A binder for this face of the Bacteroidota large ribosomal subunit protein uL24 has to deal with two kinds of chemistry at once. Greasy isoleucine, leucine and methionine side chains lie among lysines and arginines, and covering the first kind means getting close to charges that prefer water or an acidic partner.

The target sequence: MKKLILKKGDTVKVISGESRGQEGKIISIDTKKNRVIVEGVNLISKSEKPSAKNTNGGITKKEGSIHISNLMFVEGGKTVRLGRRTDEKTGKTERYSKKTKEAVK

The starting design, a helical minibinder of 75 residues: GEEEAQLYADVVEDIIDQYDLSDETKNLLRRAMRNFRRDVAASYGDSRRILRLIDYYAMIVARILDAAAAAEANQ

A model of the two together, with the target as the first chain:
Amino acid sequence: MKKLILKKGDTVKVISGESRGQEGKIISIDTKKNRVIVEGVNLISKSEKPSAKNTNGGITKKEGSIHISNLMFVEGGKTVRLGRRTDEKTGKTERYSKKTKEAVK
Amino acid sequence: GEEEAQLYADVVEDIIDQYDLSDETKNLLRRAMRNFRRDVAASYGDSRRILRLIDYYAMIVARILDAAAAAEANQ
């Protein structure tokens, strides 16, 4: 597969599952598994094991990973379909909005 | 609702177009989407059923994509 079209820092909306409708910024990308971590989204309970710092352990909430097929890019509070194109002058690929045909940062 | 179904179909269609997937993987995704569209139509606008269909097909699509990524990594 080519590189993922979604990047760290992108705002995305979850379109399936328990987190459907939630939005947040991508803070981590796992390109091998096609999954991302979205800040504040898909919070799951995680038991911490007892340690010297936390002798009793506990339960914390951390973001679970989300598959890229469940996410859509958001710009200006609206979902946006993205495409790829190659800039002929630089040879670099860029992302663009399929609706406006303008490049997306 | 039907709006959410179209949004989900758009996501899958964009994945097929944006990534360099094998013909086998594309065919699996297209078949899943034909089945999805059929099942959505058979829901007659029932929003709860359509949302459950999105969740069900999202699992199928993710499994197809993960299998494709794993096969590529092992080559």

All the structures and binding outcomes here come from computer prediction, with nothing measured in a lab.

At the start, the binder's first helix lays Leu7 and Val11 against target Ile15 and Met72, while its Asp10 and Asp14 pair with target Arg81. Tyr19, in the loop that follows, rests on the target's N-terminal segment, and the third helix runs past target Arg20 and His67. Each variant mutates the best binder so far, called the parent.

The first variant combines Leu7→Trp, Asp14→Glu and Tyr19→Gln, and the predicted result is a loss of binding relative to the parent. The bulky tryptophan leaves target Ile15 and reaches Ile5, Leu71 and Leu82, while Glu14 trades salt bridges with target Arg81 and Lys98 for one with Arg84. Gln19 gives up the N-terminal segment for a hydrogen bond to target Asn34. The whole binder shifts, so blame is hard to assign.

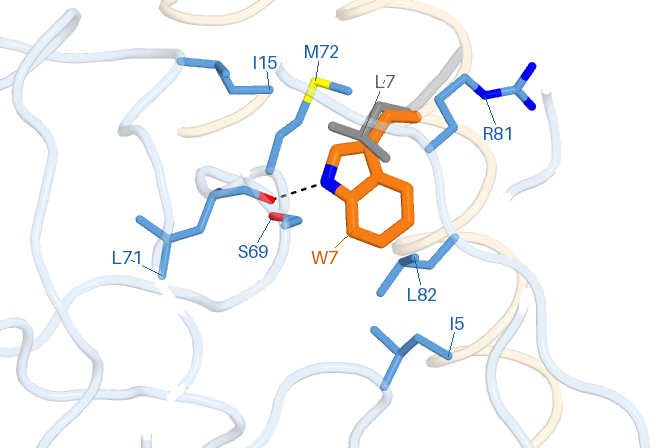
Leu7→Trp near target Ile5, Ile15, Leu71 and Met72, with the old binder overlaid on the new pose, the old side chain gray, the new one orange and target residues blue. Only one of the repeated predictions is pictured each time, with dashes for its possible hydrogen bonds; some don't hold up in repeat predictions, and the text doesn't count them.

The binder with Glu13→Arg, Tyr19→Lys and Glu72→Arg is predicted to underperform the parent. Arg13 lands near target Arg81 and Arg72 near target Lys2, which suggests repulsion. Lys19 hydrogen-bonds to target Asn34 but loses the tyrosine's packing.

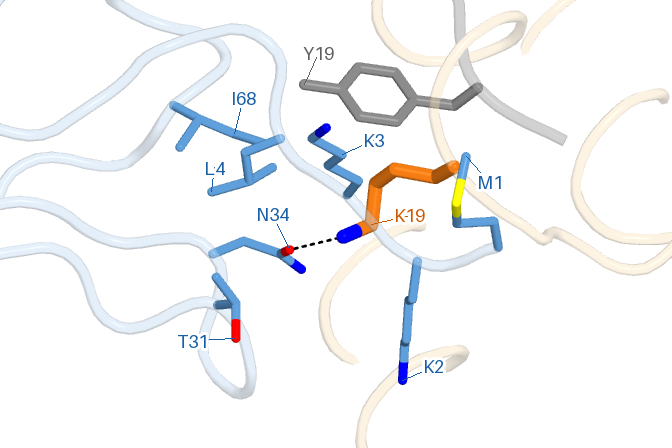
Tyr19→Lys with target Met1, Lys2, Leu4, Asn34 and Ile68.

The variant with Leu7→Glu, Tyr19→Val and Asp55→Asn, set against the parent, is a weaker binder in the model. Val19 makes no lasting contact, probably because it is too short. In the third helix, neutral Asn55 keeps a hydrogen bond to the backbone of target Gly17 but cannot form a salt bridge with Arg20.

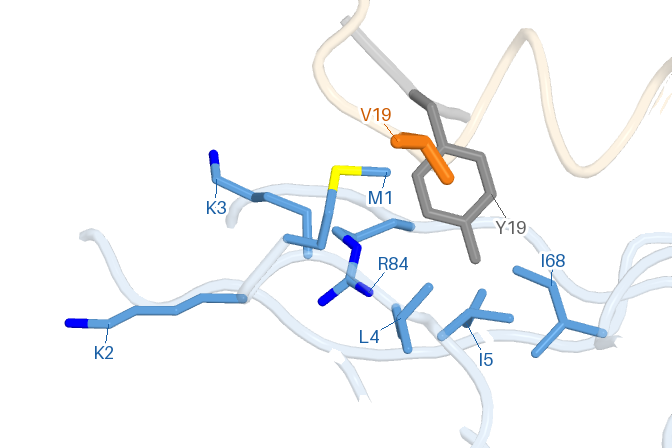
Tyr19→Val beside target Met1 through Ile5 and Ile68.

Leu7→Glu alone seems to matter little for predicted binding. The glutamate lets go of target Ile15, stays against Met72, and adds a salt bridge to Lys13 and a hydrogen bond to Thr79. Polar gains may offset lost packing. The starting design remains the parent.

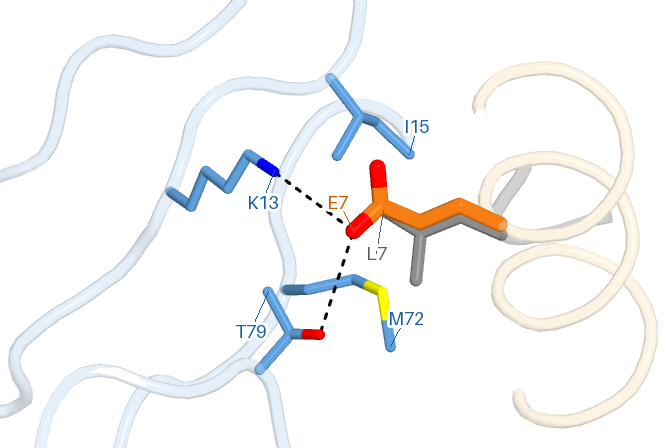
Leu7→Glu among target Lys13, Ile15, Met72 and Thr79.

Next is Tyr8→His, in the first helix, and predicted binding is enhanced. The smaller ring only grazes target Ile15, where tyrosine packed, so the benefit may be indirect. Binder Glu13 now pairs with target Arg81, and binder Ala58 and Val61 engage target Ser69, although the first helix loses some packing. His8 is carried forward.

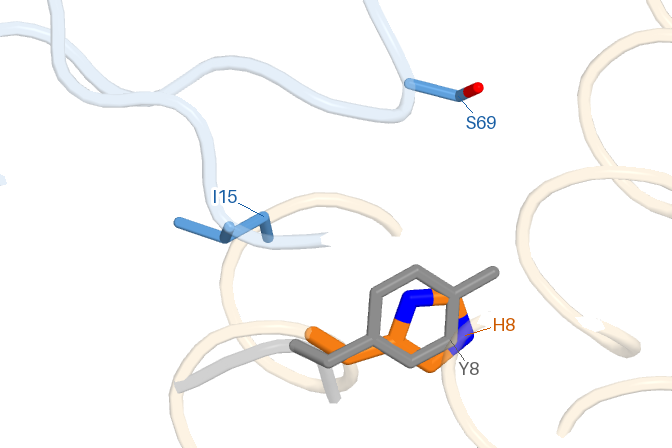
Tyr8→His with target Ile15 and Ser69.

For Leu7→Val, Ala62→His and Asp66→Trp, the computed result is a large loss of binding. The model cannot place this binder reliably, so there are no new contacts to read. In the parent, Ala62 and Asp66 both meet target His67, and two large rings may not fit there.

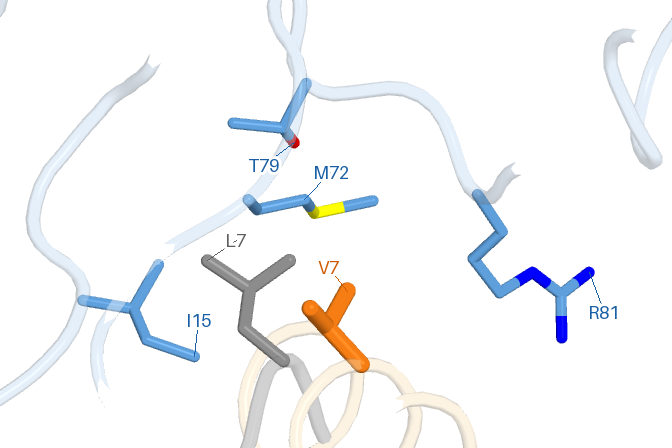
Leu7→Val with target Ile15, Met72, Thr79 and Arg81.

The binder with Leu51→Phe, Ala69→Thr and Glu72→Asp, all in the third helix, roughly matches the parent in predicted binding. Phe51 still leans on target Arg20, and Asp72 still bonds to the backbone of target Met1. Thr69 turns glancing contacts into packing with target Lys32 and a hydrogen bond to Asn34, without net benefit. None is kept.

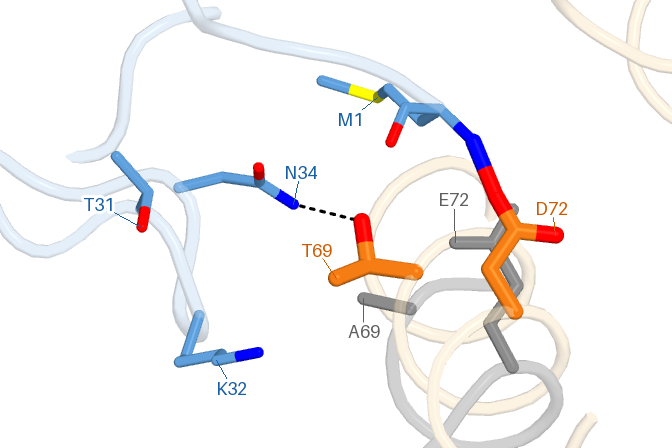
Ala69→Thr and Glu72→Asp near target Met1, Lys32 and Asn34.

With Leu7→His, Tyr19→Val and Asp55→Ala, the variant is predicted to be a far weaker binder than the parent. Its placement is uncertain. The replaced side chains held target Ile15, the N-terminal segment, and Gly17 and Arg20, and disturbing three separate footholds is plausibly too much.

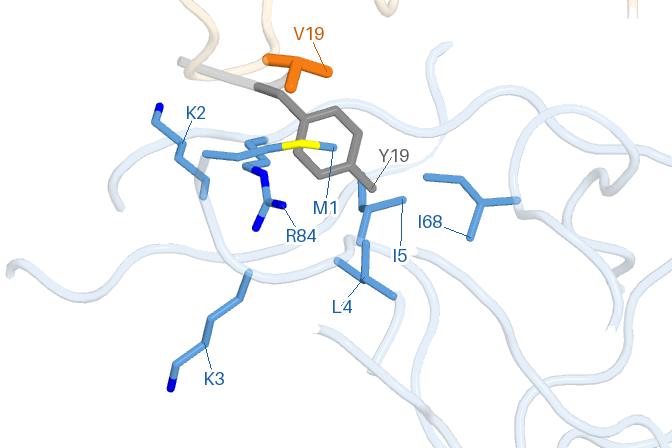
Tyr19→Val, overlaid on the parent's pose, with target Met1 through Ile5.

Ser43→Ala appears to make little difference to computed binding. Neither side chain has a persistent target contact from this spot in the second helix, and the parent stays.

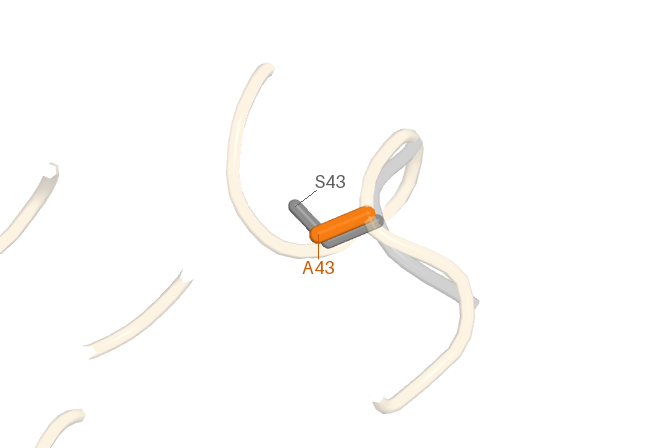
Ser43→Ala, with no target residue close enough to draw.

Now take Leu7→Glu, Ala9→Leu and Gln18→Leu, which together enhance predicted binding. Leu18, at the end of the first helix, loses glutamine's hydrogen bond to the backbone of target Leu82 but extends its packing from Ile5 to Gly83 and Arg84. Glu7 pairs with target Lys13 while lying against Ile15 and Met72, and Leu9 has no stable contact. Glu7 was neutral in an earlier parent, so Leu18 is a tempting explanation, though it is not isolated. All three join the parent.

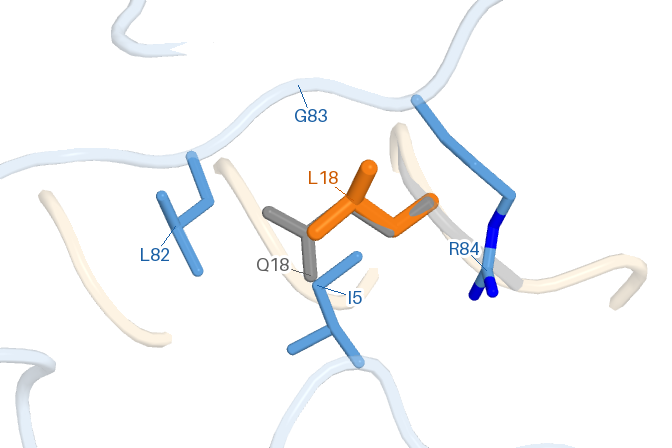
Gln18→Leu with target Ile5, Leu82, Gly83 and Arg84.

For Asp23→Arg, Ser47→Asp and Met59→Pro, the modelled result is a gain in binding over the parent. Position 23 is in the second helix and the others are in the third. None holds the target before or after, so the contacts do not explain the gain. All three are carried forward.

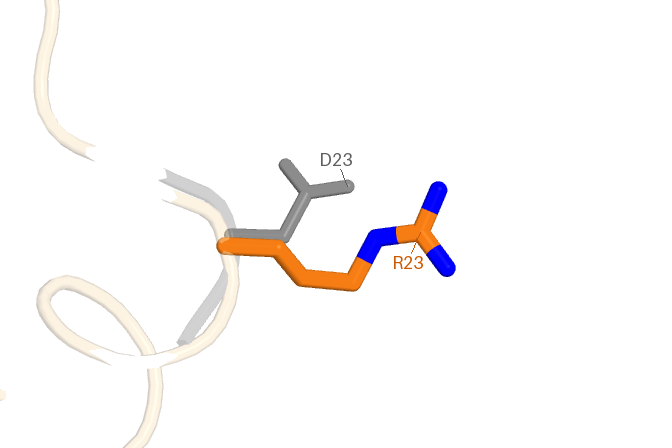
Asp23→Arg, with no target residue within drawing range.

The binder with Val11→Trp, Leu65→Pro and Glu72→Met is expected to fall far short of the parent. No dependable binding arrangement emerges. Val11 was nestled among target Ile15, Ser69 and Met72, where tryptophan may be too large, and proline may distort the helix where Leu65 met target His67.

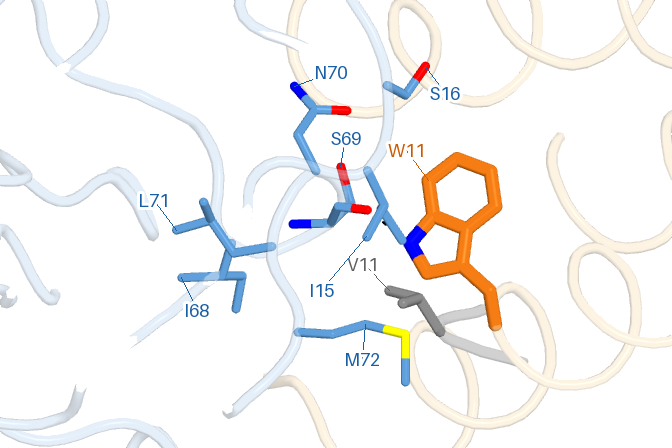
Val11→Trp among target Ile15, Ser69 and Met72.

Compared with the parent, the variant with Val11→Ala, Leu18→Asn and Ala62→Pro is a much weaker binder by prediction. Ala11 keeps target Met72 but no longer reaches Ile15 or Ser69. Asn18 recovers the hydrogen bond to target Leu82 while losing packing against Gly83 and Arg84, and Pro62 still touches target His67. Salt bridges along the first helix also rearrange, but thinner nonpolar contact is a likely contributor.

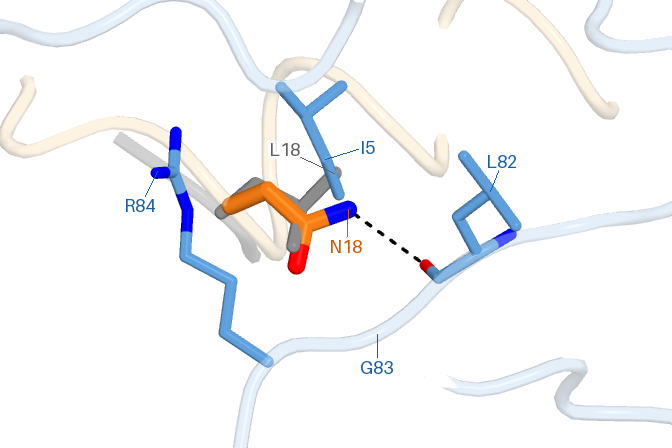
Leu18→Asn with target Ile5, Leu82, Gly83 and Arg84.

Ala58→Gly seems to hurt predicted binding. Alanine only brushes target Ser16, Ser69 and Asn70, and glycine still brushes the latter two. With so little change in contact, the cost may come from glycine's flexibility loosening the third helix.

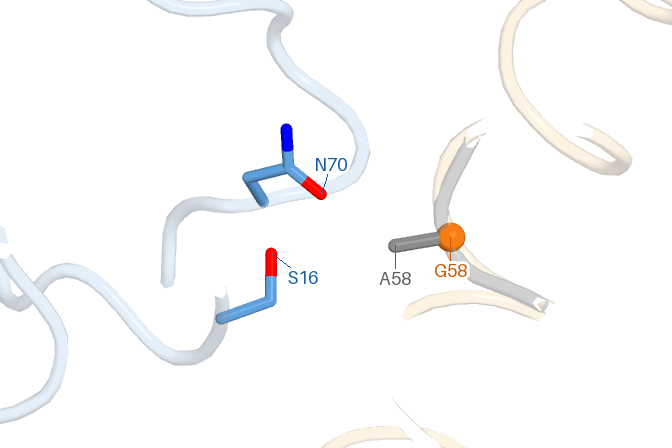
Ala58→Gly near target Ser16 and Asn70.

Here the mutations are Tyr19→Val, Ile54→Leu and Glu72→Asp, and modelled binding is sharply diminished. Leu54 preserves the contact with target Ser16, and position 72 had little to lose. That points toward Val19, which merely skims target Lys3 where tyrosine covered Met1, Leu4 and Ile5. Binder Asp17 and Asp55 also lose their links to target Lys98 and Gly17, respectively.

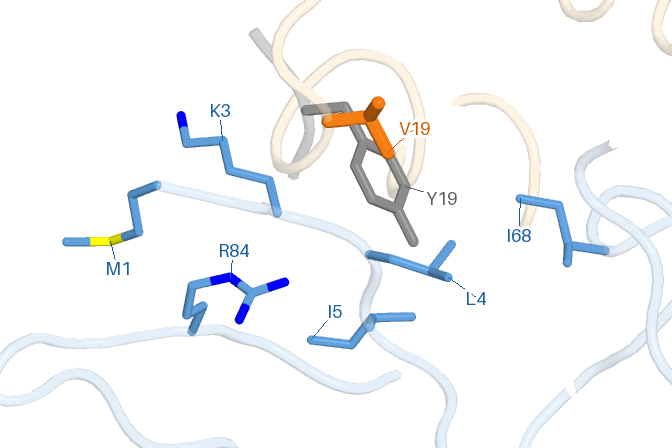
Tyr19→Val with target Met1, Lys3, Leu4 and Ile5.

For Asp55→Asn alone, the predicted result is approximate parity with the parent, which is retained. The salt bridge to target Arg20 goes while the hydrogen bond to Gly17 stays. The charge therefore looks dispensable, which hints that Tyr19→Val drove the earlier loss alongside Glu7 and Asn55.

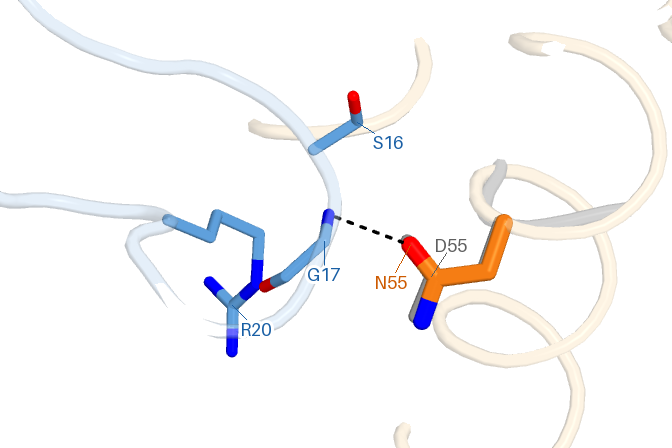
Asp55→Asn with target Ser16, Gly17 and Arg20.

The binder with Leu9→Val, Ala58→Gly and Ala62→Pro underperforms the parent in the prediction. Val9 stays off the target and Pro62 remains against target His67, but binder Tyr19 and Leu51 lose packing with target Ile5 and Arg20, respectively. Gly58 was costly by itself, so the proline's share is unclear.

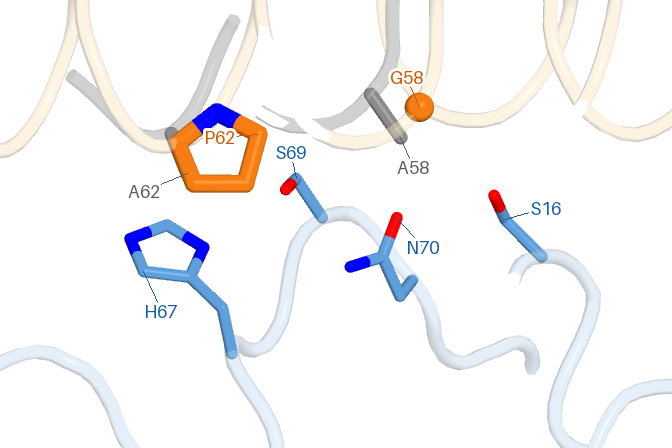
Ala62→Pro and Ala58→Gly near target Ser16, His67, Ser69 and Asn70.

The best design overall carries Leu7→Glu, Tyr8→His, Ala9→Leu, Gln18→Leu, Asp23→Arg, Ser47→Asp and Met59→Pro. It is predicted to bind far better than the start, with a confidently modelled interface.

Its sequence: GEEEAQEHLDVVEDIIDLYDLSRETKNLLRRAMRNFRRDVAASYGDDRRILRLIDYYAPIVARILDAAAAAEANQ

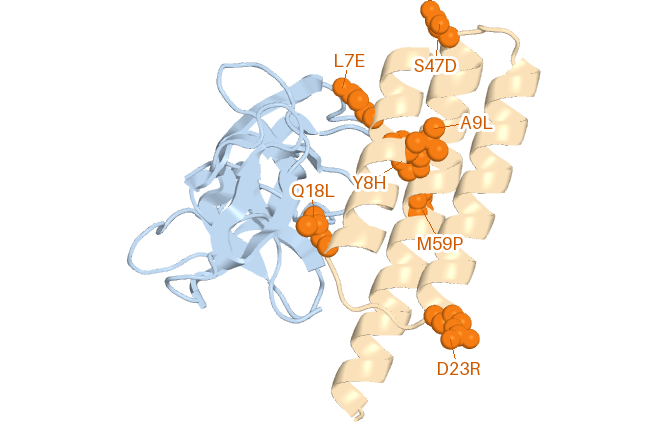
The final complex, with the target pale blue, the binder pale orange and side chains that differ from the start as orange spheres.

What the predictions favor against this target is nonpolar packing bordered by acids. On the binder, that means a medium-sized Val11 against target Ile15, Ser69 and Met72, Leu18 against target Ile5, Gly83 and Arg84, and Tyr19 on the N-terminal segment, where it both packs and hydrogen-bonds to the backbone. Every variant that replaces this tyrosine fares worse, though always with other mutations present. Around these, binder Glu7, Asp10, Asp14 and Asp17 meet target Lys13, Arg81 and Lys98. Leucine also serves at position 7, and histidine is preferred to tyrosine at 8.

Along the binder's third helix, the favored side chains are a hydrogen-bonding aspartate or asparagine at 55, alanine over glycine at 58, and Ala62, Leu65 and Asp66 around target His67. On the less direct evidence of combined mutations, the predictions advise against positive charges beside the target's own, much larger or smaller residues at 11, and bulky rings or prolines facing target His67, even though a proline is accommodated off the interface at 59.